# Side-chain changes in a nanobody against bacterial methylenetetrahydrofolate reductase

The target is bacterial methylenetetrahydrofolate reductase.

Target sequence: MAAGADFVTTQLFLDNEDYFRFVDRARAAGVTVPILPGIMPVLSLKQARNFCGFCKARIPDALVRELEACGPDEEAQRKVGVSWAVRQAKGLVARGAPGYHVYILNKAESAVELFAALRA

Starting nanobody, numbered sequentially along the chain: QVQLVESGGGLVQAGGSLRLSCAASGRISSDDAMGWFRQAPGKEREFVAVVLLFYGSTDYAHSVKGRFTISRDNAKNTVYLQMNSLKPEDTAVYYCAVYRYLPYGGVRYYWGQGTQVTVSS

All structures and binding effects here are inferred by computation, and none is measured.

## L to F at position 102

Changing L to F at position 102, in CDR3, gives a poorer predicted binder than the starting design. The leucine only grazes target L118, and the variant has no reliable pose, so the contacts do not explain the loss. The starting design remains the parent sequence.

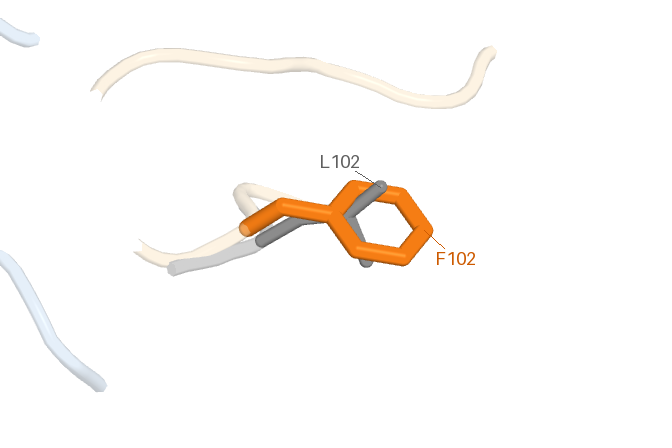
L to F at position 102, with the old side chain gray and the new one orange; target residues, blue in close-ups, are too distant to appear here. Here and below, any dashes link polar atoms that lie close in one sampled model; the discussion ignores those that don't recur across predictions.

## Y to V at position 55

With Y to V at position 55, in CDR2, the nanobody is a poorer predicted binder. The tyrosine rests against V86 and R87 on a target helix. Valine may be too short to cover that surface, though the variant's placement is uncertain. The parent sequence keeps Y55.

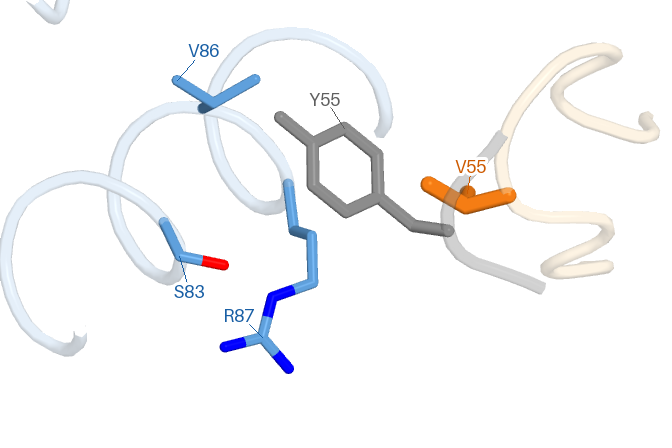
Y to V at position 55, beside target S83, V86 and R87.

## D to W at position 59

D to W at position 59, in CDR2, makes a poorer predicted binder and is dropped. The aspartate lies against target R95 and forms a salt bridge with it. No dependable pose emerges for tryptophan, which removes the negative charge and adds bulk; either could be responsible.

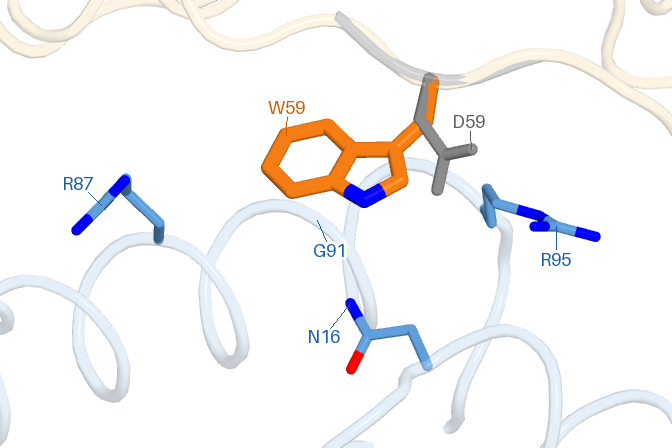
D to W at position 59, overlaid on the parent's pose, with target N16, R87, G91 and R95.

## R to E at position 108

The variant with R to E at position 108 is about as good a predicted binder as the parent sequence. Neither side chain at this CDR3 position keeps a steady contact with the target, which probably explains why reversing the charge matters so little. Binder R108 stays.

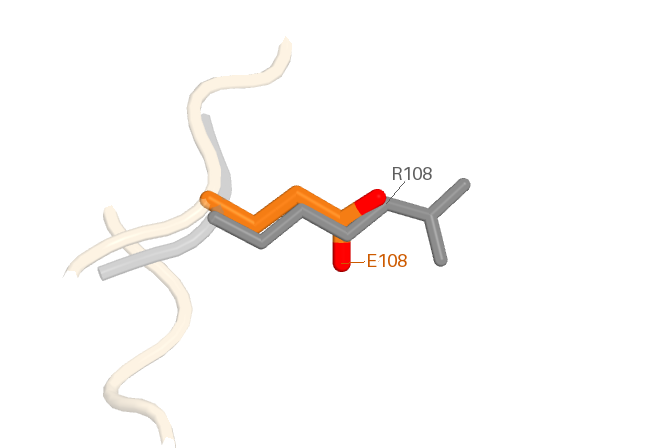
R to E at position 108, with no target residue near enough to draw.

## Y to F at position 101 and L to Q at position 102

Together, Y to F at position 101 and L to Q at position 102 yield a better predicted binder, which becomes the parent sequence. In CDR3, Y101 packs against target K90 and V93 and hydrogen-bonds to the K90 backbone. F101 keeps the packing without that bond, while binder Q102 brushes target L118 just as leucine does. The ring seems to matter more than its hydroxyl, but neither change can be credited separately.

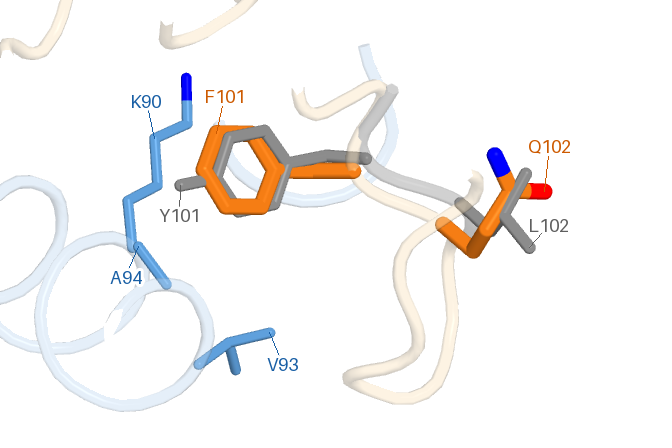
Y to F at position 101 and L to Q at position 102, with target K90, V93 and A94.

## L to Y at position 52

Changing L to Y at position 52, in CDR2, produces a far poorer predicted binder. The leucine sits against target R87 and K90, whose long side chains offer nonpolar surface below their charged tips. The variant cannot be placed reliably, perhaps because a rigid ring does not fit there. Binder L52 is retained.

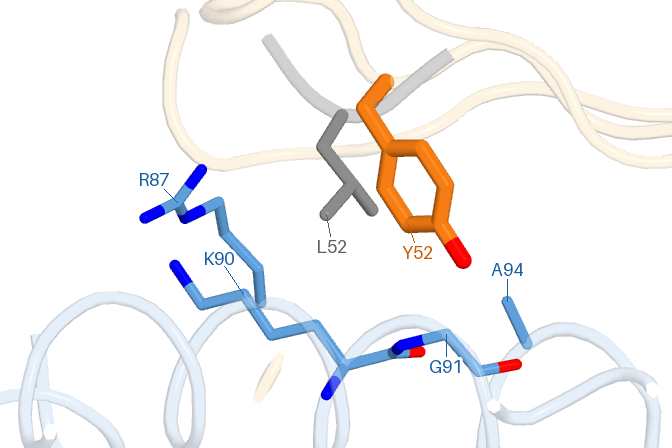
L to Y at position 52, near target R87, K90, G91 and A94.

## L to Y at position 52 and S to I at position 57

Pairing L to Y at position 52 with S to I at position 57 also makes a far poorer predicted binder than the parent sequence. The parent's L52 contacts target R87 and K90, and its CDR2 neighbor S57 just reaches R87. The new contacts are uncertain, but isoleucine evidently does not rescue the tyrosine. Neither change is kept.

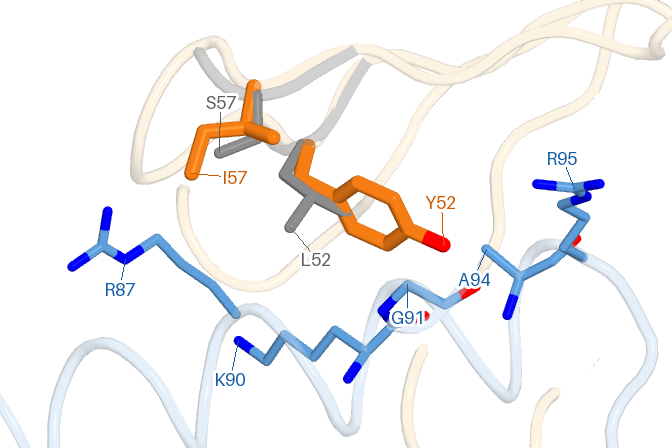
L to Y at position 52 and S to I at position 57, overlaid on the parent's pose, with target R87, K90, G91, A94 and R95.

## Y to P at position 55

Y to P at position 55 leaves a much poorer predicted binder and is discarded. The ring that covers target V86 and R87 is gone, and no trustworthy pose remains. Proline also restricts the backbone, so it may distort CDR2 as well as removing contact surface.

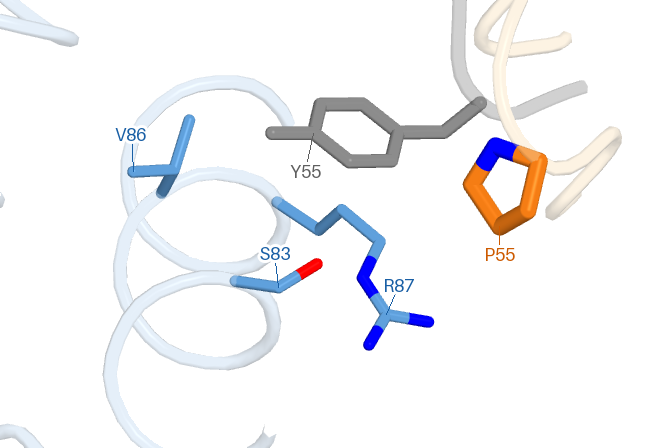
Y to P at position 55, with target S83, V86 and R87.

## Y to V at position 99

With Y to V at position 99, in CDR3, the variant is a better predicted binder and takes over as the parent sequence. The tyrosine packs against target A94 and hydrogen-bonds to its backbone; valine keeps only the packing.

Elsewhere, binder Y109 gains hydrogen bonds to the backbone of target V93 and A94. Binder D31 loses its backbone hydrogen bond to target K90, and binder V50 loses contact with A94. The smaller side chain may let the nanobody settle differently against the helix.

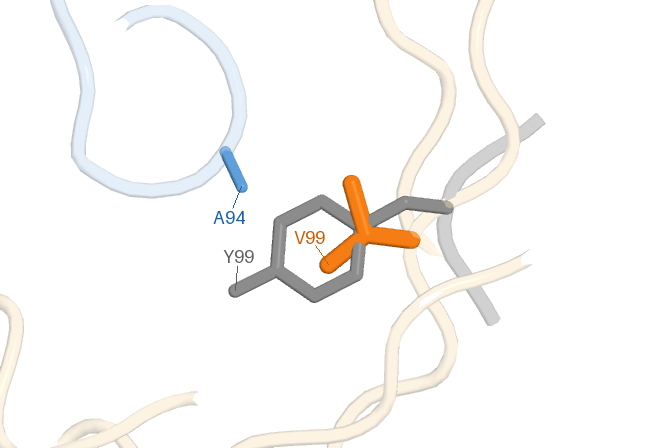
Y to V at position 99, next to target A94.

## Y to F at position 104

Y to F at position 104 gives neither a clearly better nor a clearly poorer predicted binder. This CDR3 tyrosine only skims target Y100, L118 and R119, and phenylalanine makes no lasting contact, suggesting a peripheral position. Binder Y109 also loses its hydrogen bond to target V93 without evident cost. The parent sequence is unchanged.

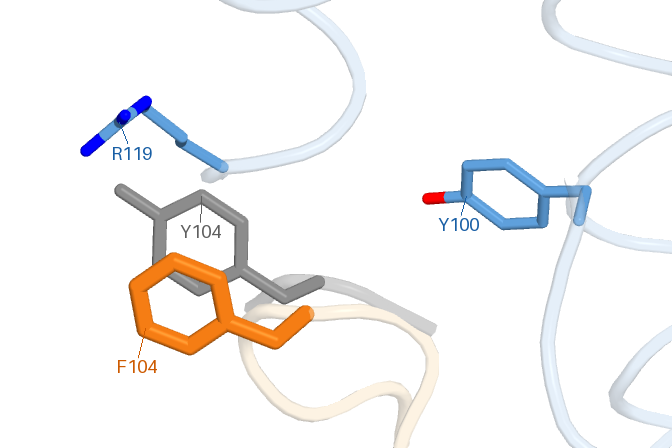
Y to F at position 104, near target Y100 and R119.

## F to I at position 101 and Y to S at position 109

Combining F to I at position 101 with Y to S at position 109 results in a far poorer predicted binder, so both are dropped. In the parent sequence, F101 covers target K90, V93 and A94, while Y109 hydrogen-bonds to the backbone of the latter two. Isoleucine lacks the flat ring and serine has much less reach. Either could account for the loss, and the pose is too uncertain to tell.

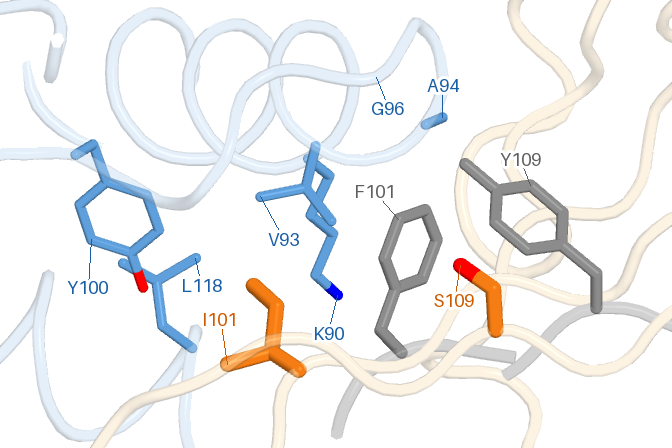
F to I at position 101 and Y to S at position 109, with target K90, V93, A94, G96, Y100 and L118.

## L to H at position 52 and F to W at position 101

The variant carrying L to H at position 52 and F to W at position 101 is a much poorer predicted binder. Both original residues touch target K90, with L52 extending to target R87 and F101 to V93 and A94. Histidine is more polar than leucine and tryptophan is larger than phenylalanine, so either might disturb this packing. No reliable pose is found, and the parent sequence stands.

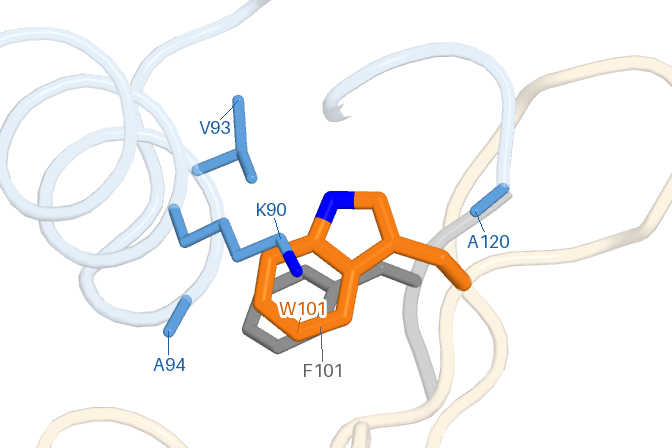
F to W at position 101, overlaid on the parent's pose, with target K90, V93, A94 and A120.

## Y to F at position 55

After Y to F at position 55, the nanobody is an essentially equivalent predicted binder. Phenylalanine rests on target V86 and R87 as tyrosine does, suggesting that the ring does the work and the hydroxyl is dispensable. The parent sequence keeps tyrosine.

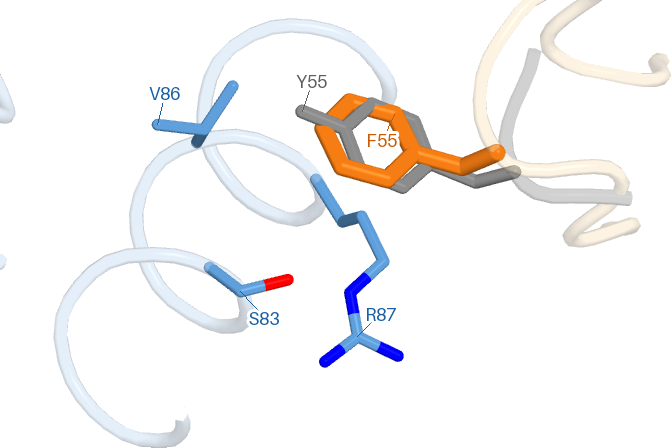
Y to F at position 55, beside target S83, V86 and R87.

## Y to L at position 55

Y to L at position 55 makes a poorer predicted binder and is not carried forward. Leucine still touches target R87 but loses V86, and added packing between binder D59 and target R95 does not compensate. Taken with valine, proline and phenylalanine, this suggests that the position needs the breadth of an aromatic ring, beyond simple hydrophobicity.

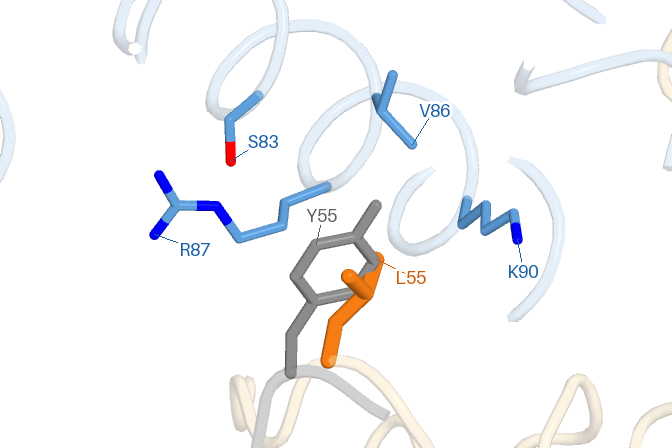
Y to L at position 55, with target S83, V86, R87 and K90.

## L to F at position 52 and Y to F at position 55

L to F at position 52 plus Y to F at position 55 gives a far poorer predicted binder, and the pair is set aside. The original residues together cover target V86, R87 and K90, whereas the variant has no dependable placement. Because the change at 55 is neutral alone, the likely cause is the ring at 52, in line with the tyrosine result there.

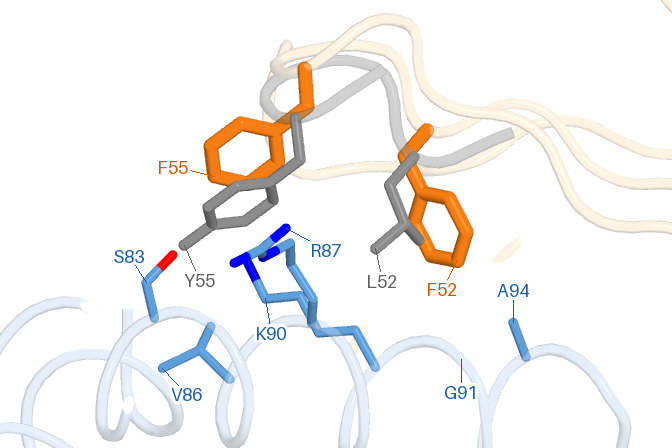
L to F at position 52 and Y to F at position 55, with target S83, V86, R87, K90, G91 and A94.

## S to D at position 57

Changing S to D at position 57 produces a better predicted binder, now the parent sequence. Where serine hardly reaches target R87, aspartate packs against it and forms a salt bridge. Binder L52 and Y55 already touch this arginine, so the gain plausibly comes from pairing its charge too. It comes despite the loss of binder Y109's hydrogen bond to the target V93 backbone.

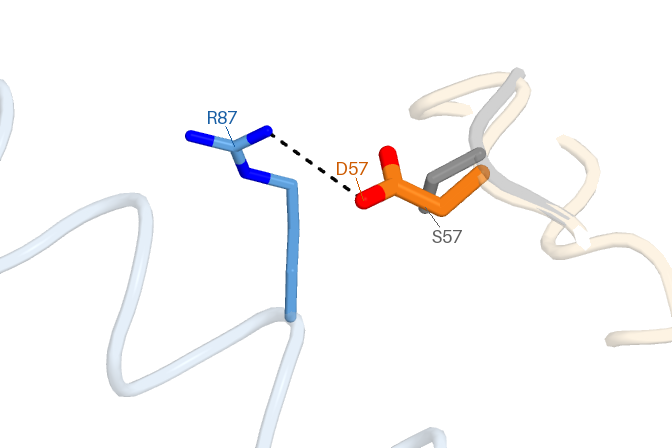
S to D at position 57, next to target R87.

## F to D at position 101

With F to D at position 101, the variant is a far poorer predicted binder, so F101 stays. The ring spans target K90, V93 and A94, but aspartate touches only V93 and forms no salt bridge with K90. Binder V50 gains contact with target A94, and binder Y55 with K90, without making up the difference. A small charged group probably suits this largely nonpolar surface badly.

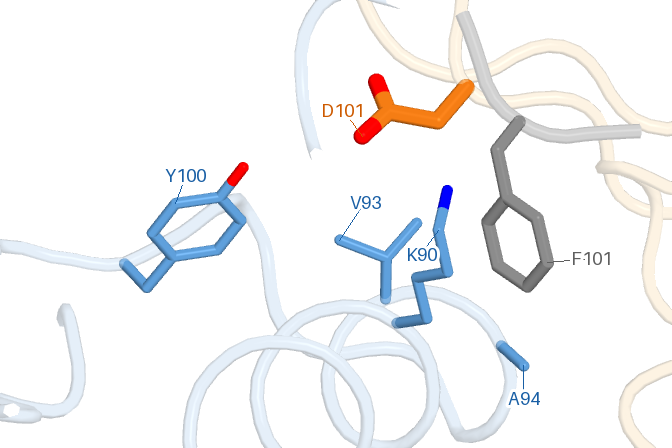
F to D at position 101, with target K90, V93, A94 and Y100.

## The final design

The best design overall is: QVQLVESGGGLVQAGGSLRLSCAASGRISSDDAMGWFRQAPGKEREFVAVVLLFYGDTDYAHSVKGRFTISRDNAKNTVYLQMNSLKPEDTAVYYCAVVRFQPYGGVRYYWGQGTQVTVSS

It carries S to D at position 57, Y to V at position 99, Y to F at position 101 and L to Q at position 102. It is a far better predicted binder than the starting design, with a confidently modelled interface.

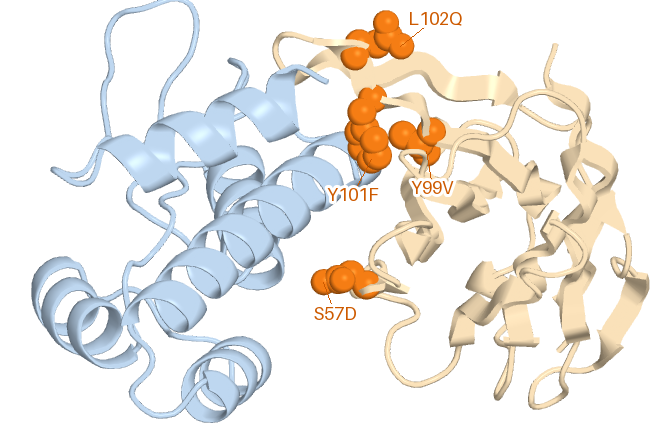
The final complex, with the target pale blue, the binder pale orange and the side chains that differ from the start as orange spheres.

## What this target wants from a binder

The predictions favor nonpolar packing along the target's helical stretch from V86 to R95, with acidic partners for its arginines. In CDR2, that means leucine at 52 against target R87 and K90, tyrosine or phenylalanine at 55 over V86 and R87, and aspartates at 57 and 59 paired with R87 and R95, respectively.

In CDR3, they favor valine over tyrosine at 99, against target A94, and phenylalanine at 101 across K90, V93 and A94, with glutamine alongside at 102. Binder V107 adds packing on target V93.

The framework also makes contacts, though no variant tests them. Binder F47 and the backbone of binder Y60 meet target R95, binder H62 touches target E17 and R21, and binder K65 forms a salt bridge with E17. Like charges also sit close here: binder D59 near target E17, and binder K65 near target R95.

The predictions argue against rings at binder position 52, nonaromatic side chains at 55, tryptophan at 59, aspartate at 101 and phenylalanine at 102. Isoleucine or tryptophan at 101 and serine at 109 are suspect, but appear only in paired changes, while the changes tried at 104 and 108 make little difference. Negative charge appears to help where it reaches a target arginine and leaves the nonpolar packing intact.